# Fitting a helical minibinder to a SpoOB domain

The surface we are covering is a long stretch of helices, with exposed hydrophobic side chains bordered by charged ones. It belongs to a SpoOB alpha-helical domain-containing protein from Paenisporosarcina, and our 68-residue binder lays two helices across it.

Here is the target: MTEKTFSINEALRFARHDFLNQLQLIKMNIDLARLEDAKAAIDHYSTEAKAFYELSKMDLPRTTEWLQTANWRFPGFQVSISSNIESDCNLLLDEQVQDVLEQTTKLLHEQLNPYTEQLLHIHIVCNPTTFKLTFDANGEWEPIQQELSKESQVSLTHECKTTKNWRFHIEESKEG

And here is the starting binder: QVDPFFSWQFFFSDLLQNLKRRIEKFAKREDDGGITEEQRKENKKNIIKYIERMFFQMDEEFEKAEKQ

Co-folded model of the target and the binder:
């Protein structure tokens, strides 16, 4: 049993608040006759909403819920998503992918500098032969020395781990 | 638990694209020239009214999602 499951009504209230704030920003730019800024904001928010909508194609319910709620559970981060999802993903990976996302993001969140902007971008590629999730965090935090729990069905490949960038990808373990 | 979110996200993305098309239509009229300052103000007023209707539509969709 997870301690951080949102009720459907709680999640909808957060989402409504976010959408209203986005509309207010767009309205402000139009009021100020800044039409190109308004269009840019529209493009950004529309792409973001569509990226979250596309997650339904994965059929990874725990990972999807984690991604959908991360912005509200980790207010020190601005979470964004992009994807190329062509098929259902391997459901057996769901729990371990979610566990990695939770462990890494929680460690970053506990160590972040509250006066800097923290960005987390997650890119997901999923097709019949490939699952790859790229975690790319940028910001500023204290050095992270904790080891992640080893997972049997996913493998992690680190590309960068500094006090300003933590980038790795998660792939399905072969013969795992 | 995530199905109402997917409906909301699709709805919101669709509303934003409709708003963008309205803004682009007005911008094209301004680029074609010949509009007065009063016409520009009226165009802005119409876009603002459309956004206010979007707020109302979102409340209606939110209520539907809560009742499912």
């Amino acid at each position: 049993m997870t301690e951080k499951t949102f009720s459907i009504n709680e999640a909808l209230r957060f989402a409504r608040h976010d959408f209203l704030n986005q509309l207010q920003l767009i309205k402000m730019n139009i009021d100020l006759a800044r039409l190109e800024d308004a269009k840019a904001a529209i493009d950004h928010y529309s792409t973001e909403a569509k990226a979250f909508y596309e997650l339904s194609k994965m059929d990874l319910p725990r990972t999807t819920e984690w991604l959908q709620t991360a912005n509200w559970r980790f207010p020190g981060f601005q979470v964004s998503i992009s994807s190329n999802i062509e098929s259902d993903c391997n459901l057996l990976l769901d729990e371990q992918v979610q566990d990695v996302l939770e462990q890494t993001t929680k460690l970053l969140h506990e160590q972040l500098n509250p006066y800097t902007e923290q960005l987390l971008h997650i890119h997901i590629v999923c097709n019949p032969t490939t699952f790859k999730l790229t975690f790319d965090a940028n910001g500023e935090w204290e050095p992270i020395q904790q080891e992640l729990s080893k997972e049997s069905q996913v493998s992690l490949t680190h590309e960068c781990k500094t006090t300003k960038n933590w980038r790795f990808h998660i792939e399905e373990s072969k013969e795992g | 638990q995530v199905d109402p979110f997917f409906s909301w996200q699709f709805f919101f993305s669709d509303l934003l694209q409709n708003l963008k098309r309205r803004i682009e239509k007005f911008a094209k009229r301004e680029d074609d020239g010949g509009i007065t300052e009063e016409q520009r103000k009226e165009n802005k007023k119409n876009i603002i009214k459309y956004i206010e209707r979007m707020f109302f539509q979102m409340d209606e969709e939110f209520e539907k999602a809560e009742k499912q």

Every structure and binding outcome you will see is computed, not measured. Each swap is in the binder, and each step is compared with the working design, our best so far.

## Phe10→Tyr, Phe12→Leu, Leu16→Tyr, Phe62→Leu

For this variant, predicted affinity falls sharply. Phe12 spans the target's Phe19, Gln22 and Leu23, while leucine keeps only Phe19. Leu62 likewise loosens its hold on the target's Leu12, Arg13 and Arg16. Tyr10 retains its contact and Tyr16 adds a hydrogen bond to target Gln22, but that apparently cannot repay the lost rings.

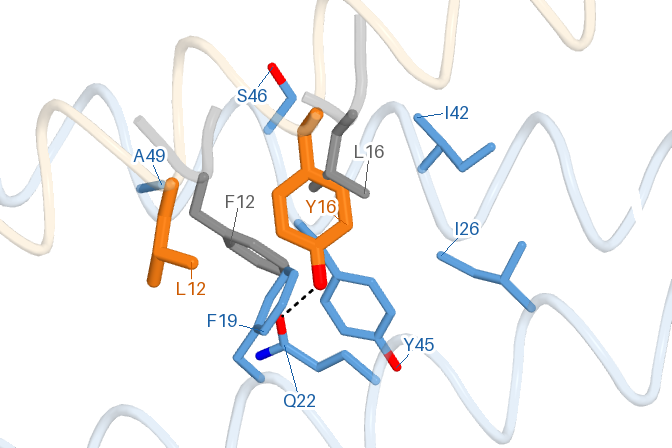
Leu16→Tyr and Phe12→Leu near target Phe19, Gln22 and Tyr45, with old side chains gray, new ones orange and target residues blue. Dashes in these pictures mark polar contacts in a single prediction; only those that persist from model to model count as bonds in the text.

## Phe10→Ala, Ser13→Thr, Leu19→Lys, Glu30→Val

These swaps severely compromise predicted affinity. The complex cannot be placed reliably, so we have only the old contacts to go on. Alanine removes the ring against target Tyr53, and lysine brings a charge to where leucine meets target Ile42. Either could be costly.

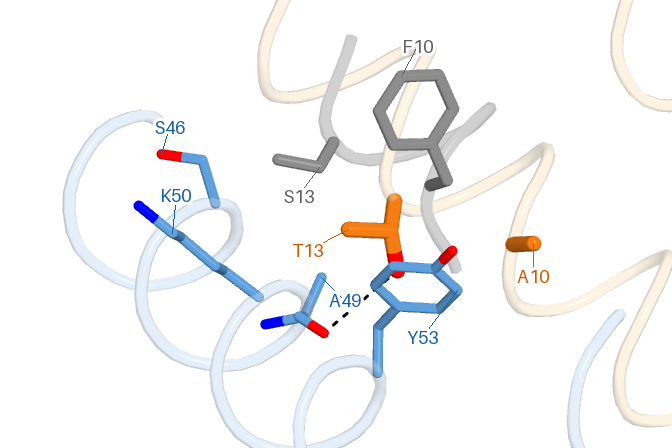
Ser13→Thr and Phe10→Ala beside target Ser46, Ala49, Lys50 and Tyr53.

## Trp8→Tyr, Ile23→Val

Edited this way, the binder is expected to bind more strongly. Tyr8 keeps tryptophan's partners, target Arg16 and Phe19, and adds Leu12 and Ala15, perhaps because the smaller ring seats better. Val23 trades target Ile30 and Leu35 for Ile42. The pair goes into the working design.

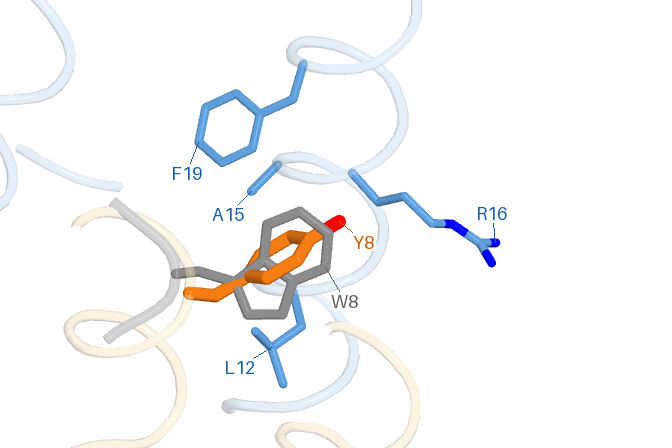
Trp8→Tyr among target Leu12, Ala15, Arg16 and Phe19.

## Lys44→Ala, Glu52→Phe, Phe55→Glu, Phe62→Tyr

Here predicted affinity stays about level. Ala44 gives up a hydrogen bond to the backbone of target Asp31, and Tyr62 keeps phenylalanine's contacts. Watch the target's Lys27: it loses its salt bridge to Glu52 but finds one with Glu55, which may compensate. We keep the working design.

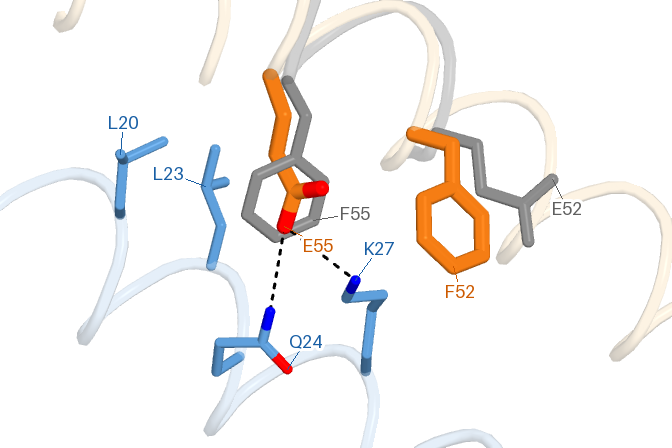
Phe55→Glu and Glu52→Phe by target Leu20, Leu23, Gln24 and Lys27.

## Phe5→Gly, Val23→Leu, Glu66→Gln

This combination compromises predicted affinity. Phe5 nestles among the target's Ile8, Leu12, Gln68 and Trp72; glycine fills none of that space and favors helices poorly. Gln66 forfeits the salt bridge to target Arg13, while Leu23 exchanges target Ile42 for Ile30. We cannot separate the effects.

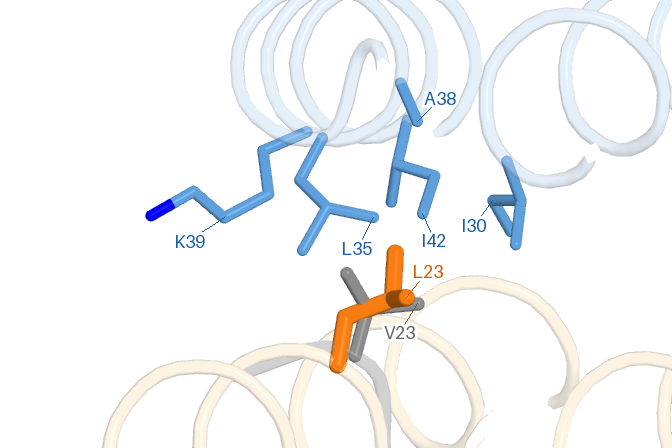
Val23→Leu near target Ile30, Lys39 and Ile42.

## Phe12→Ser, Leu19→Val, Lys44→Glu, Glu52→Lys

With these swaps, the binder should bind far less strongly, according to the prediction. No dependable arrangement emerges. Serine strips away the ring against target Phe19 and Leu23, and valine shortens position 19. The charge reversals may also repel, putting Glu44 near target Asp31 and Lys52 near target Lys27.

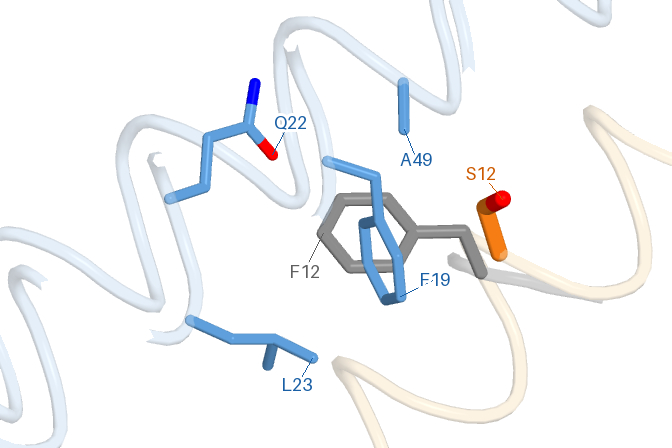
Phe12→Ser beside target Phe19, Gln22 and Leu23.

## Leu16→Ser, Gln17→Ser, Lys20→Asn, Ile48→Leu

For this set, computed affinity drops steeply. Small, polar Ser16 no longer reaches target Tyr45, and Ser17 changes little. Asn20 reduces the salt bridge with target Asp43 to a hydrogen bond. The target's Lys27 loses both its contact with position 48 and its bridge to Glu52. These losses probably add up.

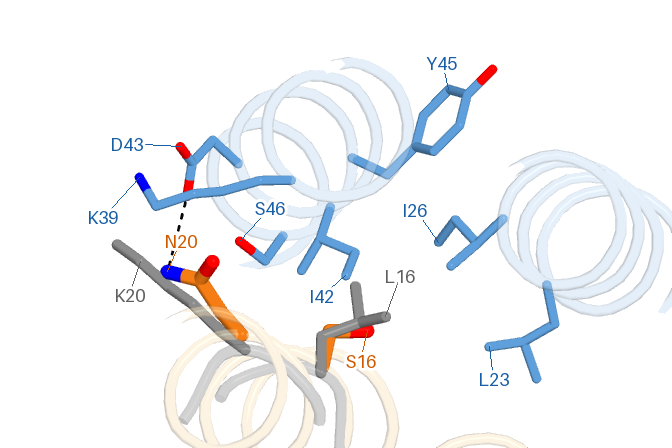
Leu16→Ser and Lys20→Asn near target Ile42, Asp43, Tyr45 and Ser46.

## Ala27→Asn, Glu30→Gly

This pair largely spares predicted affinity. Both original residues only graze the target near Leu35, as does Asn27, and Gly30 makes no lasting contact. There seems little to lose here, and the working design stands.

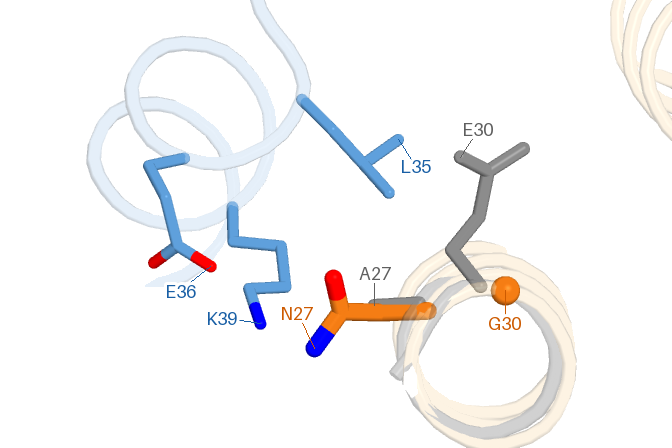
Ala27→Asn and Glu30→Gly by target Leu35, Glu36 and Lys39.

## Leu16→Met, Phe55→Tyr, Asp59→Gln, Phe62→Val

So altered, the binder is expected to bind less strongly. Met16 reaches further, to target Phe19 and Gln22, and Gln59 remains marginal. But Tyr55 loses target Leu23, and short Val62 abandons target Leu12 and Arg13. Tyr8 also sheds contacts, so thinner packing is a plausible cause.

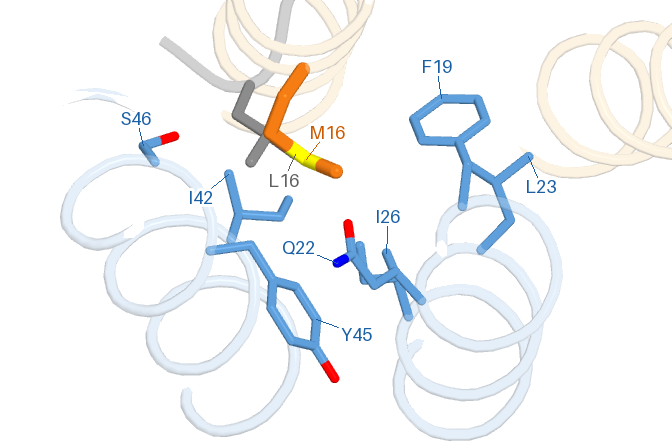
Leu16→Met among target Phe19, Gln22, Tyr45 and Ser46.

## Phe5→Leu, Ser13→Phe, Asp59→Glu

For this variant, predicted affinity rises. Phe13 lies against target Ser46 and Lys50, which serine only brushes. Glu59, one carbon longer than aspartate, forms a salt bridge with target Arg16. Those gains may outweigh the retreat at position 5, where leucine keeps only target Gln68. All three swaps join the working design.

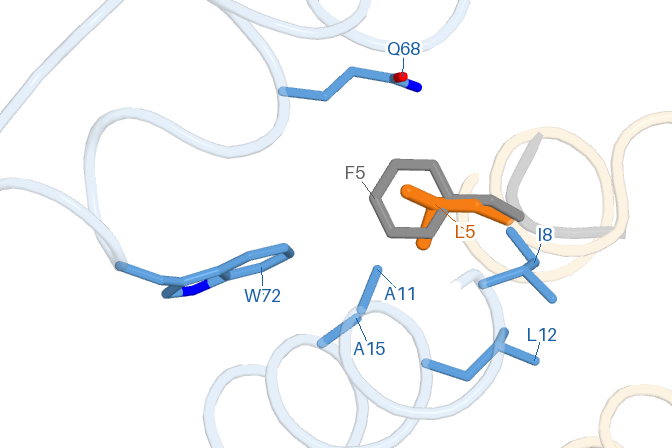
Phe5→Leu near target Leu12, Gln68 and Trp72.

## Phe12→Met, Ile47→Ala

These two swaps weaken predicted affinity. Methionine keeps target Phe19 but loses Gln22 and Leu23, just as leucine did, suggesting that this site wants a broad ring. Ala47 still meets target Ile30, though with less hydrophobic surface to offer.

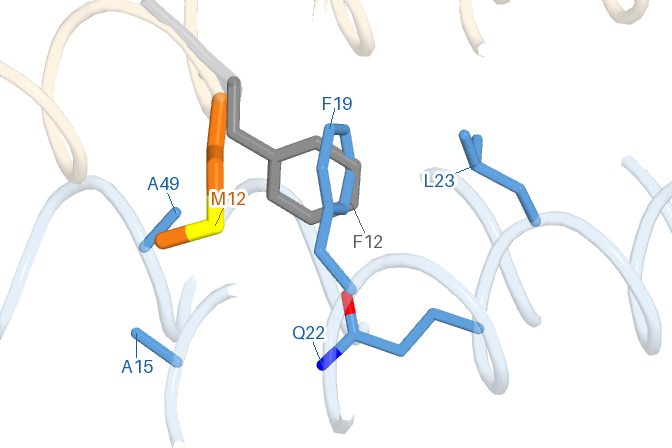
Phe12→Met beside target Phe19, Gln22 and Leu23.

## Phe6→Tyr, Phe10→Ile, Val23→Ala, Glu30→Lys

Make these changes, and the binder is predicted to hold less tightly. Tyr6 gains hydrogen bonds around target Phe52, Tyr53 and Ser56 but loses Thr64. Ile10 stays on target Tyr53, Ala23 recedes from target Lys39 and Ile42, and Lys30 has no stable partner. New hydrogen bonds need not pay, since polar groups must first shed water.

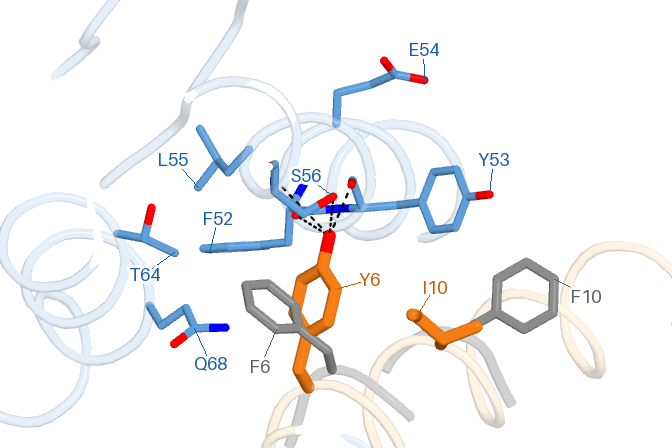
Phe6→Tyr and Phe10→Ile around target Phe52, Tyr53, Ser56 and Thr64.

## Pro4→Lys, Gln9→Ser, Lys20→Tyr

Predicted affinity falls for this trio. Lys4 adds a hydrogen bond to target Asn9, and Ser9 picks up target Phe52. Tyr20 surrenders the salt bridge to target Asp43 but gains contact with Lys39. The contacts do not clearly explain the decline.

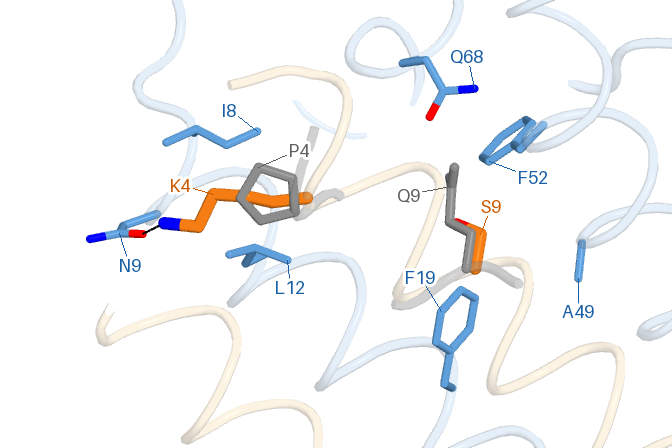
Gln9→Ser and Pro4→Lys near target Ile8, Asn9, Phe19 and Phe52.

## Phe26→Val, Phe62→Tyr

These swaps leave predicted affinity about where it is. Val26 eases off target Leu35, and Glu66 loses its bridge to target Arg13. Tyr62 again covers the target's Leu12, Arg13 and Arg16, so either ring seems to serve. Neither swap is kept.

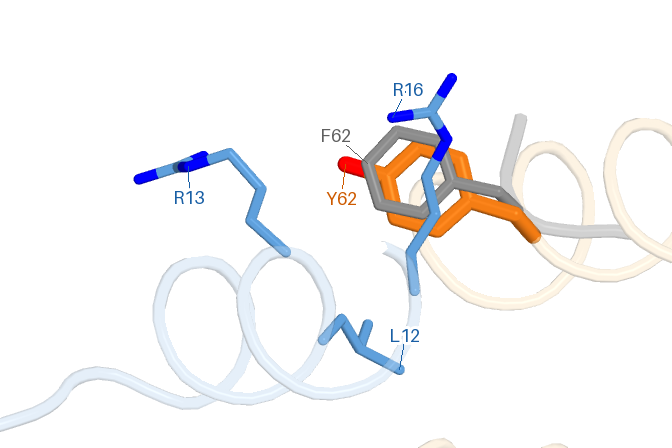
Phe62→Tyr against target Leu12, Arg13 and Arg16.

## Lys20→Tyr, Phe26→Glu, Phe55→Met, Ala65→Leu

With this set, the binder is expected to bind more strongly. Met55 preserves contact with target Leu20, Leu23 and Gln24, Glu26 stays on target Leu35, and Leu65 offers target Leu12 more hydrophobic surface. Tyr20 again trades its salt bridge for packing. That swap also appeared in a weaker variant, so we can credit only the combination, which becomes the working design.

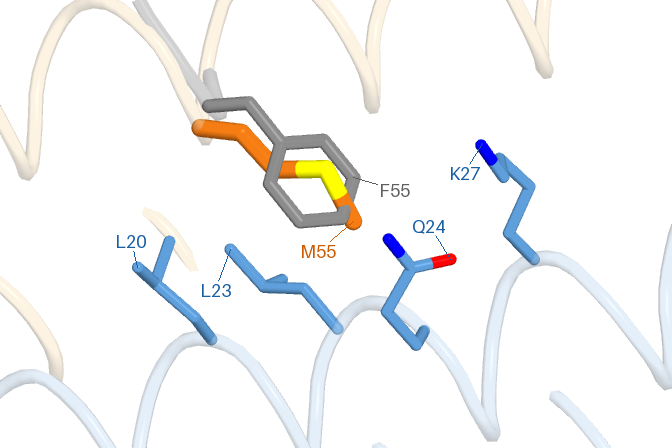
Phe55→Met by target Leu20, Leu23 and Gln24.

## Phe12→Ile, Leu16→Pro, Glu52→Asp

For this variant, modelled affinity plunges. The binder shifts, and Ile12 faces target Ala49 and Tyr53, away from phenylalanine's old site. Pro16 loses target Ile42 and, lacking a backbone NH, probably distorts the first helix. Asp52 retains the salt bridge to target Lys27.

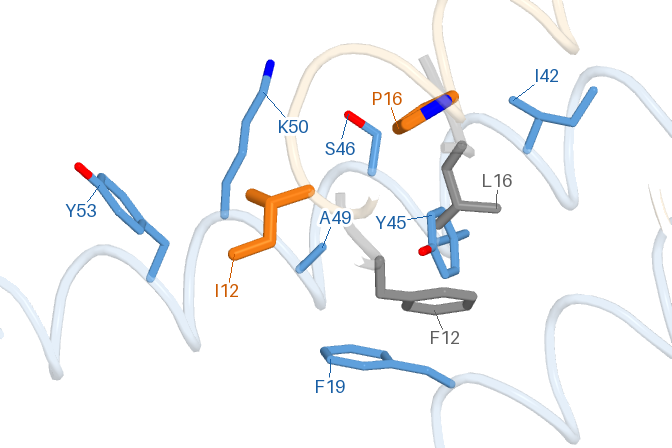
Leu16→Pro and Phe12→Ile near target Phe19, Tyr45, Ala49 and Tyr53.

## Gln1→Ser, Lys44→Arg, Ile51→Val

These swaps essentially spare predicted affinity. Ser1 only skims the target. Arg44 loses the hydrogen bond to target Asp31 but stays on Ile30, and Val51 exchanges target Ile26 for Leu23. Such conservative changes seem tolerated, and we stay with the working design.

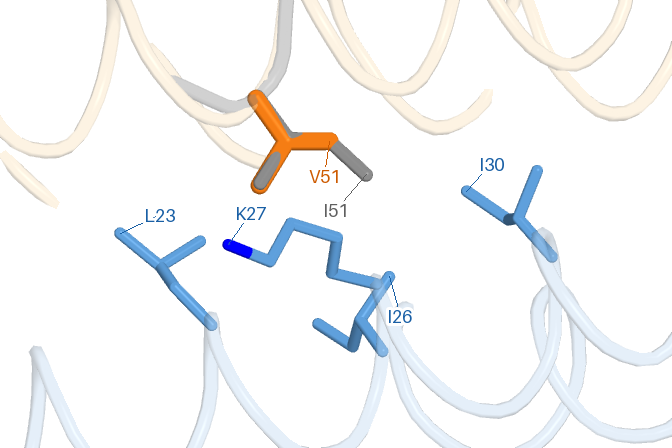
Ile51→Val among target Leu23, Ile26, Lys27 and Ile30.

## Leu5→Tyr, Phe13→Val, Glu26→Asp, Lys44→Ile

Edited like this, the binder is predicted to bind much less strongly. Tyr5 reaches target Leu12 and Trp72, but the binder shifts and Phe6 loses target Leu55, Ser56 and Thr64. Val13 loses target Lys50, Asp26 leaves target Leu35, and Ile44 cannot hydrogen-bond to target Asp31. Filling one site may have unseated its neighbor.

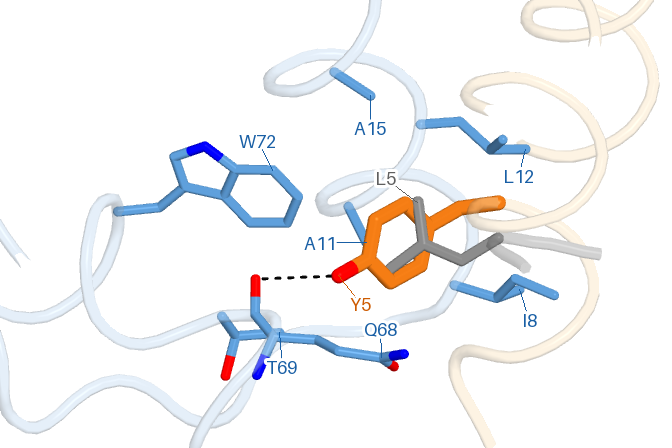
Leu5→Tyr near target Ala11, Leu12, Ala15 and Trp72.

## The design we arrive at

Our best design carries Phe5→Leu, Trp8→Tyr, Ser13→Phe, Lys20→Tyr, Ile23→Val, Phe26→Glu, Phe55→Met, Asp59→Glu and Ala65→Leu. It is predicted to bind far better than the start, with a confidently modelled interface.

Its sequence is: QVDPLFSYQFFFFDLLQNLYRRVEKEAKREDDGGITEEQRKENKKNIIKYIERMMFQMEEEFEKLEKQ

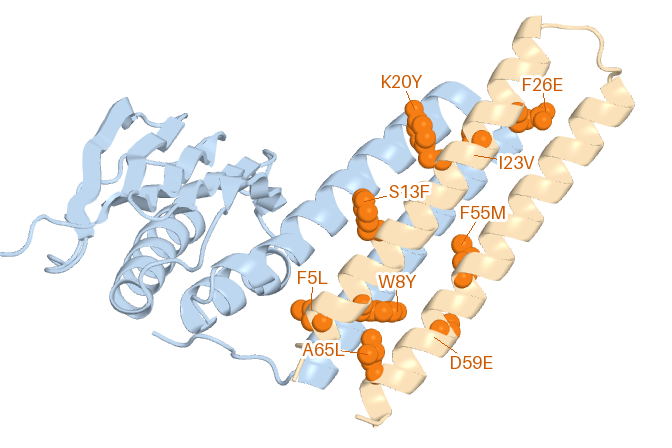
The whole final complex, target pale blue and binder pale orange, with side chains that differ from the start as orange spheres.

## What this target wants

Because the swaps came in groups, these preferences are inferences. On the binder's first helix, the predictions favor aromatic rings: Phe6 and Phe10 by target Tyr53, Tyr8 and Phe12 by target Phe19, and Phe13 by target Lys50. They favor leucines at 16 and 19 and valine at 23, around target Ile42.

On the second helix, they favor hydrophobic side chains along target Leu20, Leu23 and Ile30, and a ring at 62 with leucine at 65 over target Leu12. Acidic residues at 52, 59 and 66 complement the target's Lys27, Arg16 and Arg13. Binder positions 26, 27 and 30 look more forgiving.

The predictions argue against replacing Phe12, removing the ring at 62, putting serine or proline at 16, or facing the target's charges with like charges. And they give little reward for a new hydrogen bond when packing is lost alongside it.